# Fitting an antibody to ferrous iron transport protein A

This site on ferrous iron transport protein A, from Actinomycetes, posed a mixed chemical problem. Exposed hydrophobic side chains lay among acids, arginines and small polar residues, spread over strands and loops. A binder had to cover the greasy parts without burying their polar neighbours unpaired.

The target sequence: MTHPVDLIRAVPLGTRMTVRRRIPGGFSDALGELIARSDDDCTVETRRGPVTIPLSEVSAAKQVPPPPPRRAPRRPPA

The starting antibody Fv: VH: QVQLVQSGAEVKKPGASVKVSCKAFGYTFTNFLIHWVRQAPGQGLEWVGWINPFNGNTNYAQKFQGRVTMTRDTSISTAYMELSRLRSDDTAVYYCARITQKEPGLAIWGQGTMVTVSS VL: DIQMTQSPSSVSASVGDRVTIACRASESVSKYLNWYQQRPGKAPQLLIYAADNLASGVPSRFSGSGSGTDFTLTINSLQPEDFATYYCQQLKLSGSTFGGGTKLEIK

In silico complex, binder last:
């Protein structure tokens, strides 16, 4: 199995992802485009704003397909 | 430690092209987009576009479509912006910048490159 | 492109005053709104990211608010070093736009 942090480090910036982080009492998901990463953190462009997630708190990550067109869809990043 | 260092000032004639470089230090170059922002003397900031150093993909402001080309060389951690068919209103300081992952605004800026376009 | 309308274009105020600068987007930008300070001859410096988060090293007299289309930057208890031009910026992967700037002149 690919460790979720390995996936986050390997994909191009702009990849649409779900990133799950551990929080007290459960999990929180960030859905959107990966816009930055470092050794310690990643940042996802979500519908409500940018979210920075410590990689040490990541429990799952996966690539997700682009949303279907409804009105002017986002231009795909690289 | 994290630093963006730009090429020196340029003087060009109308109709020429200019290519500005931005060398990255202190971080993994392919982990962050490089944005380009310009500022004409006495004027406001104007976003030109970004390049993704990981794969070379770009996104340009509509005003610059067809005149700007952004490239990179990952072997020397350097991004480039080339502006063609220069005119006098392209006279500006051209900055490269990136976000930080914890503060996703443009927190890290190069020193700027003055490009002067005059007859 | 999303248009960013910034007001006022200039303001004169005294040390100790409270100053508010407005930024309006032509369509919703959620919380993808940053504020910058630029001193003459210098590169811009990030003040506020994601509408209301203070960047590292920025004094607490600066604050941001808003979401969607209407945003404000507030400077409480204006100091002499706050003489500068201020810019808002919407910043998303799909593109970015700066406001026209607000020049703050201190009496």
């Amino acid at each position: 199995m690919t460790h979720p942090v390995d996936l986050i480090r390997a994909v191009p910036l702009g990849t649409r992802m779900t990133v799950r982080r551990r929080i007290p009492g459960g999990f929180s998901d960030a859905l959107g485009e990966l816009i930055a990463r470092s050794d310690d953190d990643c940042t996802v462009e979500t519908r409500r704003g940018p979210v920075t997630i410590p990689l040490s708190e990541v429990s799952a990550a996966k690539q997700v397909p682009p949303p279907p067109p409804r009105r002017a869809p986002r231009r795909p990043p690289a | 430690q994290v630093q963006l260092v730009q090429s020196g000032a340029e003087v060009k004639k109308p109709g020429a092209s200019v290519k500005v470089s931005c060398k990255a230090f202190g971080y993994t170059f392919t982990n962050f987009l490089i944005h380009w922002v310009r500022q004409a003397p006495g004027q406001g900031l104007e976003w030109v576009g970004w390049i993704n150093p990981f794969n070379g993909n770009t996104n340009y402001a509509q005003k610059f479509q067809g005149r700007v080309t952004m490239t990179r060389d990952t072997s020397i951690s350097t991004a480039y912006m080339e502006l063609s068919r220069l005119r006098s209103d392209d006279t500006a300081v051209y900055y490269c910048a990136r976000i930080t992952q914890k503060e996703p605004g443009l927190a890290i800026w190069g020193q700027g490159t003055m490009v002067t376009v005059s007859s | 492109d999303i248009q960013m309308t910034q007001s006022p274009s200039s303001v004169s105020a005294s040390v100790g005053d409270r100053v508010t600068i407005a930024c309006r987007a032509s369509e919703s930008v959620s919380k993808y709104l940053n504020w910058y300070q630029q001193r003459p001859g210098k590169a811009p410096q990030l003040l506020i990211y994601a509408a209301d988060n203070l960047a590292s090293g920025v004094p607490s007299r600066f604050s941001g608010s808003g979401s969607g289309t209407d945003f404000t930057l507030t400077i409480n208890s204006l100091q002499p070093e706050d003489f500068a031009t201020y810019y808002c910026q919407q910043l998303k992967l799909s593109g970015s736009t700066f406001g026209g700037g607000t020049k703050l002149e201190i009496k």

Every structure and binding outcome here was computed, not measured. Numbering runs sequentially along each chain rather than by an antibody scheme.

At the start, the heavy-chain loops met the target around Leu13, Ile35 and Asp41, while the light-chain loops mainly covered target Glu45 through Pro50. Each round mutated the best design so far, called the template.

## CDR-H3 and the surrounding loops

Round 1 was heavy-chain Asn55Thr + Ile99Phe, and as I read the prediction, it was a large loss for binding. Ile99, in CDR-H3, had rested against target Ile35 and Ala36, while Asn55, in CDR-H2, only grazed target Pro12 and Ala78. The variant could not be placed reliably on the target. A ring may have crowded the isoleucine's spot, but the effects of the two mutations could not be separated.

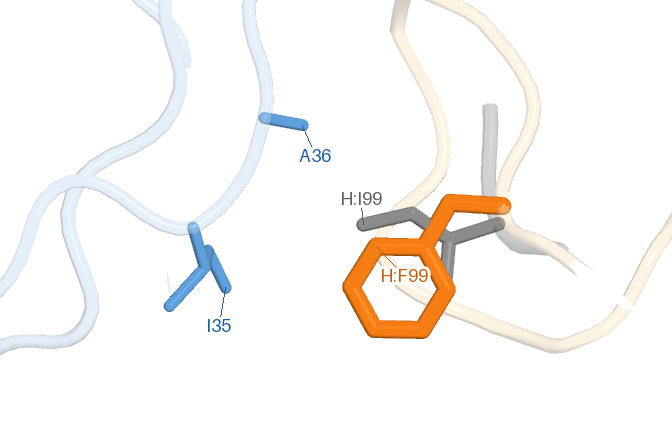
Heavy-chain Ile99Phe, with the old side chain in gray, the new one in orange, and target Ile35 and Ala36 in blue. In every panel, a dashed line is a polar contact in that particular model; the text counts only contacts that most of the models share.

With heavy-chain Asn31Thr + light-chain Lys31Tyr, round 2 ranked far below the template in predicted binding. The CDR-H1 asparagine had lain against target Arg37 and hydrogen-bonded to it, and the CDR-L1 lysine had brushed target Arg48 and Gly49. No dependable complex emerged. Either a broken hydrogen bond or the tyrosine's bulk could have been responsible.

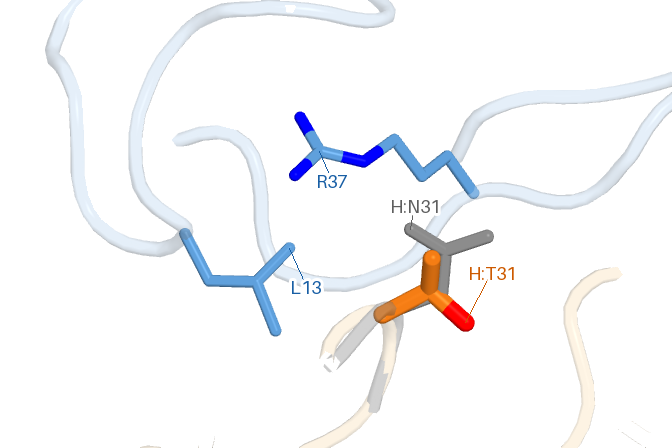
Heavy-chain Asn31Thr, overlaid on the template's pose, near target Leu13 and Arg37.

Round 3 made heavy-chain Lys102Phe; modelled binding was sharply diminished. This CDR-H3 lysine had formed a salt bridge with target Asp41. Phenylalanine offered that acid only a large nonpolar ring, presumably a poor match, though the variant's position was too uncertain to tell.

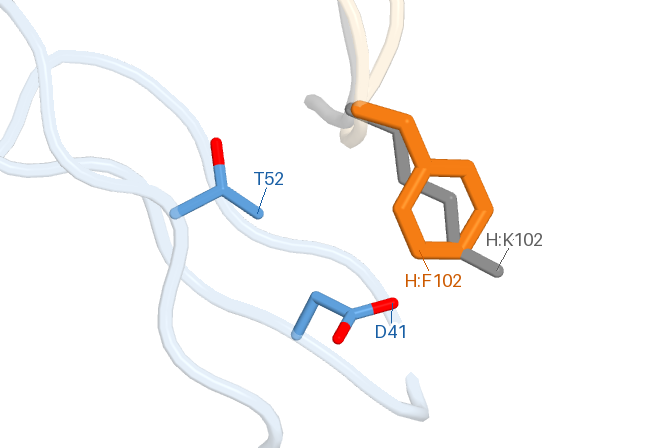
Heavy-chain Lys102Phe beside target Asp41 and Thr52.

Judged against the template, heavy-chain Lys102Pro in round 4 conferred greatly improved predicted binding. Proline also gave up the salt bridge, but settled against target Thr52. Next door, heavy-chain Gln101 traded its backbone hydrogen bonds to target Thr43 and Thr52 for a side-chain bond to Thr43 and contact with target Ala36 and Arg37. Heavy-chain Asn52 lost touch with target Ala78.

The charge was evidently dispensable here, and proline's compact, rigid ring may have shaped the loop in a way phenylalanine could not. This variant became the template.

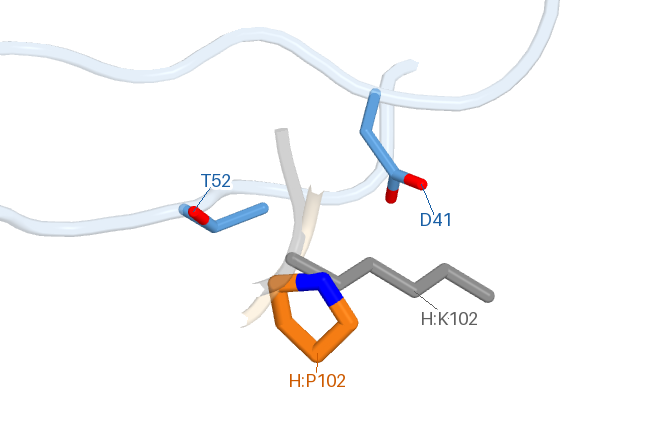
Heavy-chain Lys102Pro with target Asp41 and Thr52.

## CDR-H2 and the target's Leu13 loop

Heavy-chain Asn52Leu, in round 5, was by my reading a severe loss for computed binding. The asparagine had hydrogen-bonded to the backbone of target Leu13. Leucine is similar in size but its side chain cannot make that bond, which may be why no convincing binding mode appeared.

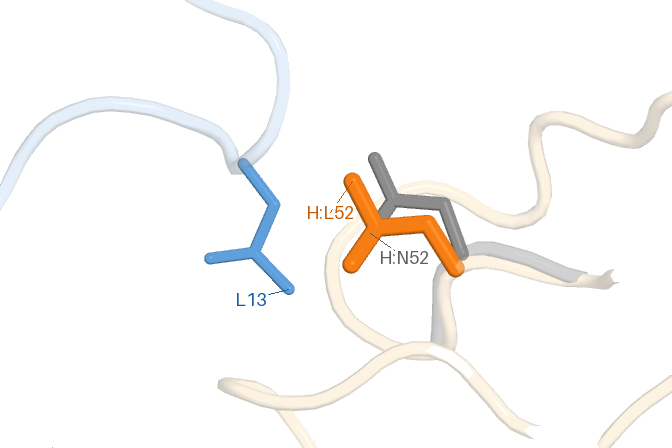
Heavy-chain Asn52Leu, superimposed on the template's pose, beside target Leu13.

Carrying heavy-chain Asn55Tyr, the round 6 design was expected to bind far less well than the template. The asparagine had only skimmed target Pro12, so lost contacts did not explain the result, and the variant gave no trustworthy structure. Perhaps the loop needed asparagine to hold its shape.

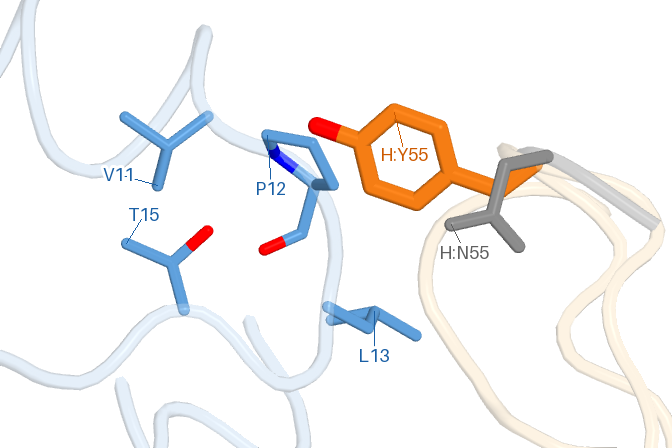
Heavy-chain Asn55Tyr, laid onto the template's pose, near target Val11, Pro12, Leu13 and Thr15.

## CDR-H3 and CDR-L1 along the target's strands

Round 7 introduced heavy-chain Gln101Glu; predicted binding fell steeply. The glutamine had touched target Ala36, Arg37 and Asp41 and hydrogen-bonded to target Ser38 and Thr43. Glutamate kept the shape but removed the side chain's hydrogen-bond donor and added a negative charge. Repulsion from Asp41 was a plausible cause, although there was no reliable complex to inspect.

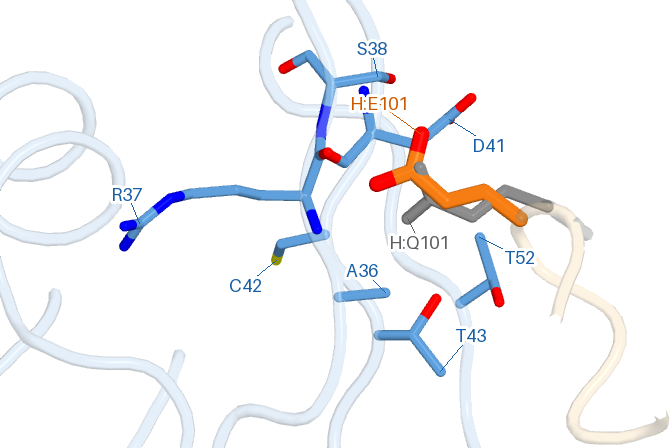
Heavy-chain Gln101Glu, overlaid on the template's pose, among target residues including Ser38, Asp41 and Thr43.

Compared with the template, heavy-chain Gln101His in round 8 conferred much weaker modelled binding. Histidine still lay against target Ala36, Arg37 and Asp41, and reached Cys42, but the hydrogen bonds to Ser38 and Thr43 were gone. So was one from light-chain Ser30 to the target's Arg48 backbone.

A new backbone bond from heavy-chain Pro102 to target Thr52, and contact between light-chain Leu93 and target Glu45, did not compensate. The stiff ring probably could not aim its polar atoms where they were needed.

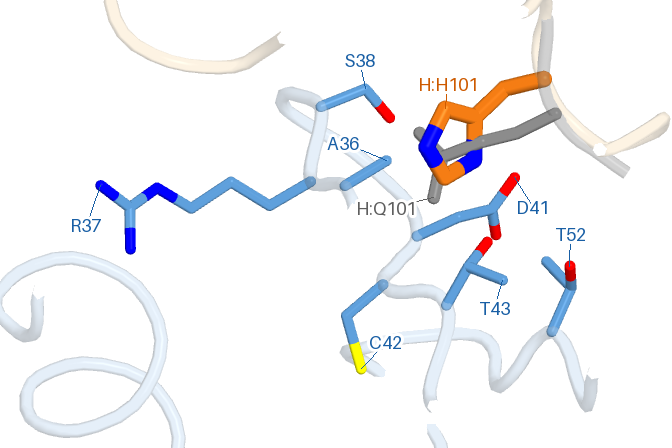
Heavy-chain Gln101His facing target Ala36, Arg37, Ser38, Asp41, Cys42 and Thr43.

The heavy-chain Gln101Thr + Pro104Arg variant of round 9 was predicted to be a far weaker binder than the template. It replaced both the hydrogen-bonding glutamine and a CDR-H3 proline that had sat against target Pro50. With no credible arrangement of the complex, this round alone could not distinguish the effect of a shorter polar side chain from that of a long, charged one replacing a rigid ring.

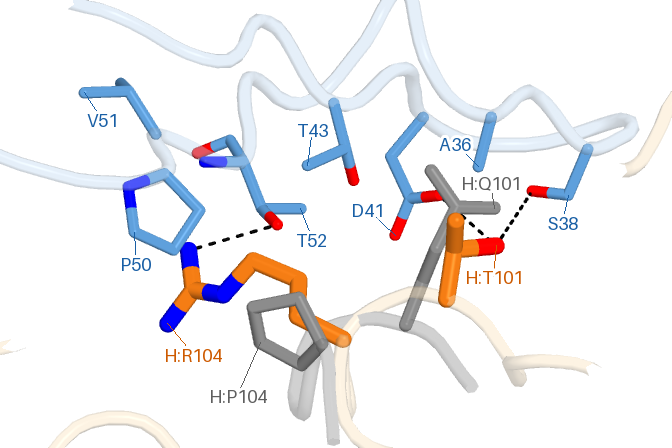
Heavy-chain Gln101Thr + Pro104Arg with target residues including Ser38, Asp41, Thr43 and Pro50.

Round 10 tried light-chain Tyr32Arg, which I took from the computation to be a major loss for binding. The CDR-L1 tyrosine had spread across target Glu45, Thr46, Gly49 and Pro50, hydrogen-bonding to the backbones of Thr46 and Gly49. The variant's placement was unresolved. Even with an acid nearby, flexible arginine apparently could not stand in for a flat ring tipped with a hydroxyl.

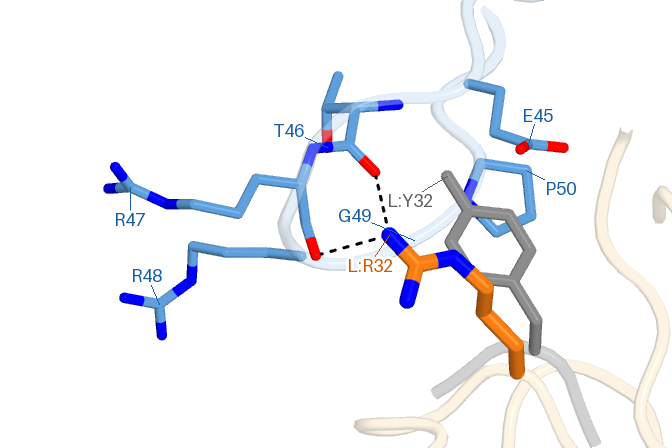
Light-chain Tyr32Arg against the target segment from Glu45 to Pro50.

With heavy-chain Gln101Thr alone, round 11 ranked above the template in predicted binding. Threonine kept the contacts with target Ala36, Arg37 and Asp41, hydrogen-bonded to Ser38 and Asp41, and used its backbone to bond to Thr43 and Thr52. Heavy-chain Pro104 gained contact with target Thr43, as did light-chain Leu93 with target Glu45. Meanwhile, heavy-chain Pro102 eased away from target Thr52, and light-chain Ser30 lost its bond to the target's Arg48 backbone.

A short, neutral donor seemed to let the loop's backbone meet the strands. The result also pointed to Pro104Arg as the likely problem in round 9. Gln101Thr was carried forward.

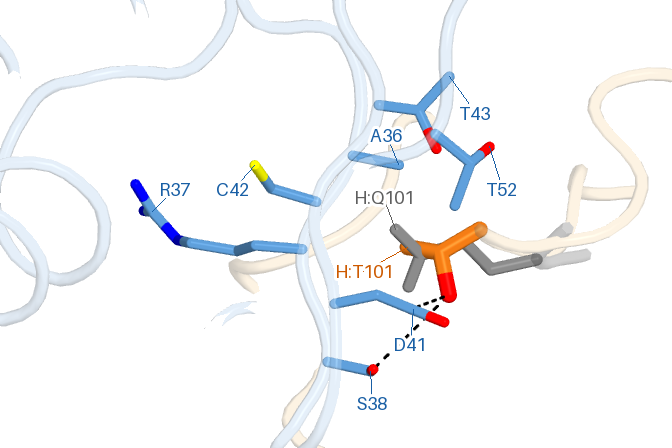
Heavy-chain Gln101Thr among target Ala36, Arg37, Ser38, Asp41, Thr43 and Thr52.

## The Leu13 and Ile35 patch, and the light-chain rim

Round 12 combined heavy-chain Leu33Phe + Pro102Lys; computed binding was enhanced. In CDR-H1, leucine had touched only target Leu13, whereas phenylalanine spanned Leu13 and Ile35. Heavy-chain Asn52 and Phe54 also closed in on Leu13. In CDR-H3, the proline had been left just grazing target Asp41 and Thr52, and lysine restored the salt bridge to Asp41.

Fuller hydrophobic cover and the recovered charge pair may both have helped, but neither was tested alone on this template. Both mutations were kept.

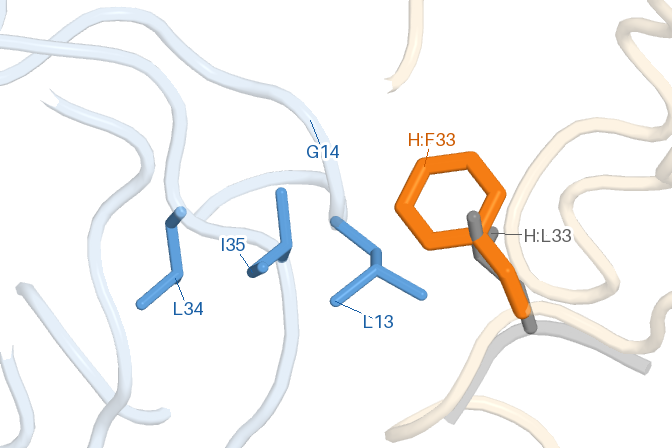
Heavy-chain Leu33Phe near target Leu13, Gly14, Leu34 and Ile35.

Set against the new template, heavy-chain Phe54Tyr in round 13 conferred essentially no change in predicted binding. Either ring at this CDR-H2 position leaned on target Pro12 and Leu13, and the added hydroxyl found no hydrogen-bond partner on the target. The ring seemed to be what mattered, and the template kept phenylalanine.

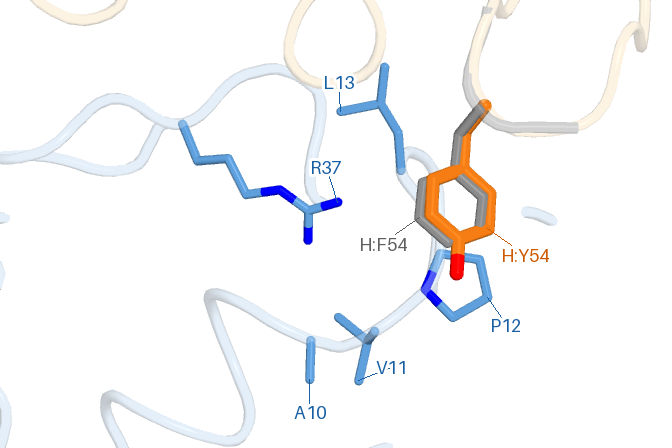
Heavy-chain Phe54Tyr beside target Ala10, Val11, Pro12, Leu13 and Arg37.

The heavy-chain Ile99Trp variant of round 14 was modelled as a much weaker binder than the template. Tryptophan kept contact with target Ile35 and added a hydrogen bond to its backbone, but let go of target Ala36. Heavy-chain Asn52 and Phe54 no longer pressed against target Leu13, although light-chain Lys92 picked up target Glu45. The bulky indole may have pushed CDR-H2 off the patch, which would fit the suspicion of crowding in round 1.

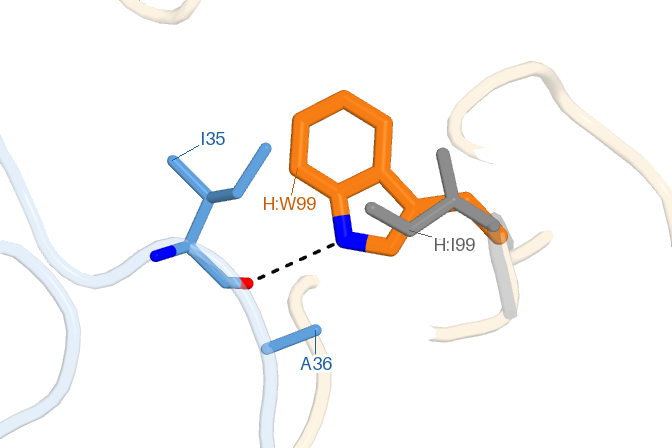
Heavy-chain Ile99Trp next to target Ile35 and Ala36.

Light-chain Ser30Val, in round 15, looked to me like a non-event for predicted binding. Valine preserved this CDR-L1 position's contact with target Arg48 but dropped the hydrogen bond to the Arg47 backbone, and light-chain Tyr32 lost its packing against target Thr46. A bond at the rim, where water competes, may have been worth little. Serine stayed.

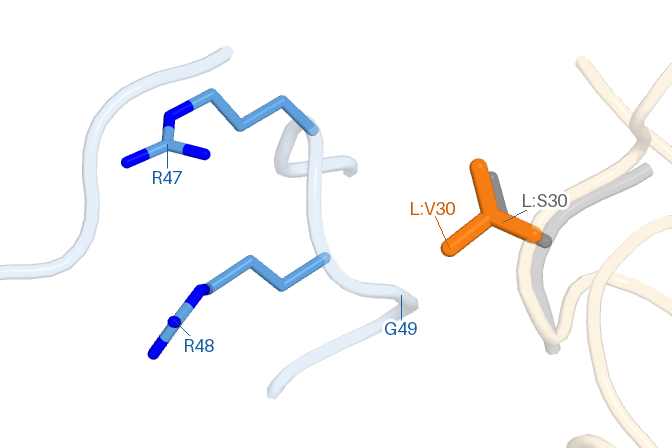
Light-chain Ser30Val alongside target Arg47, Arg48 and Gly49.

With heavy-chain Phe33Ser, round 16 ranked far below the template in expected binding. Phenylalanine had bridged target Leu13 and Ile35, and without it no well-defined complex was predicted. Small, polar serine presumably left the patch uncovered, where leucine had at least covered part of it.

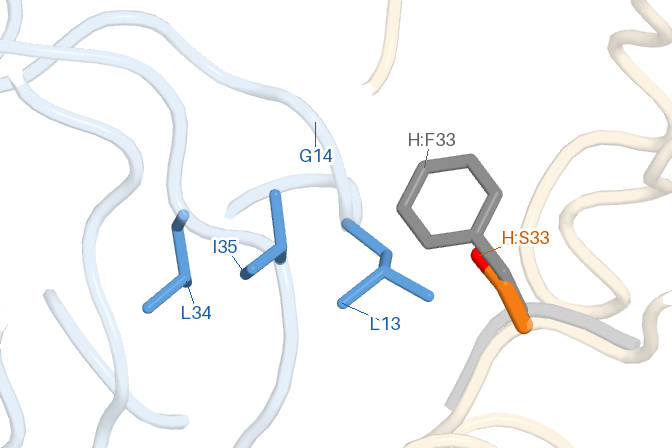
Heavy-chain Phe33Ser, superimposed on the template's pose, near target Leu13, Gly14, Leu34 and Ile35.

## The whole interface

The best design was the template from round 12, with far better predicted binding than the start. It differed only by heavy-chain Leu33Phe + Gln101Thr, since position 102 had returned to lysine.

Its sequence: VH: QVQLVQSGAEVKKPGASVKVSCKAFGYTFTNFFIHWVRQAPGQGLEWVGWINPFNGNTNYAQKFQGRVTMTRDTSISTAYMELSRLRSDDTAVYYCARITTKEPGLAIWGQGTMVTVSS VL: DIQMTQSPSSVSASVGDRVTIACRASESVSKYLNWYQQRPGKAPQLLIYAADNLASGVPSRFSGSGSGTDFTLTINSLQPEDFATYYCQQLKLSGSTFGGGTKLEIK

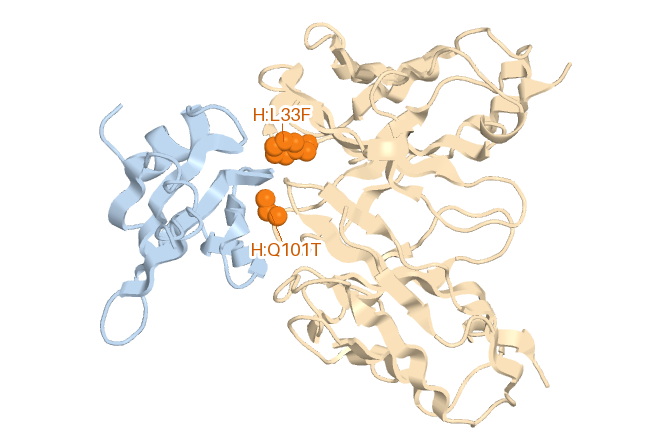
The final complex, with the target in pale blue, the binder in pale orange, and the side chains that differ from the start as orange spheres.

Over the target's hydrophobic patch, the predictions favored carefully sized nonpolar side chains. Heavy-chain Phe33 spanned target Leu13 and Ile35, heavy-chain Ile99 fitted against Ile35 and Ala36, and either phenylalanine or tyrosine served at heavy-chain 54.

For the polar surroundings, they favored neutral hydrogen-bonding residues: heavy-chain Thr101 by the strands, with heavy-chain Asn52 and light-chain Tyr32 reaching the target's backbone. Heavy-chain 102 accepted lysine or proline, with proline well ahead when glutamine preceded it, and light-chain 30 took serine or valine. The case for keeping heavy-chain Asn31 and Pro104 rested on paired mutations.

The changes to avoid, by these predictions, were large aromatic rings at heavy-chain 55, 99 or 102, glutamate or histidine at heavy-chain 101, a small polar residue at heavy-chain 33, and replacements that gave up the hydrogen bonds of heavy-chain Asn52 or light-chain Tyr32.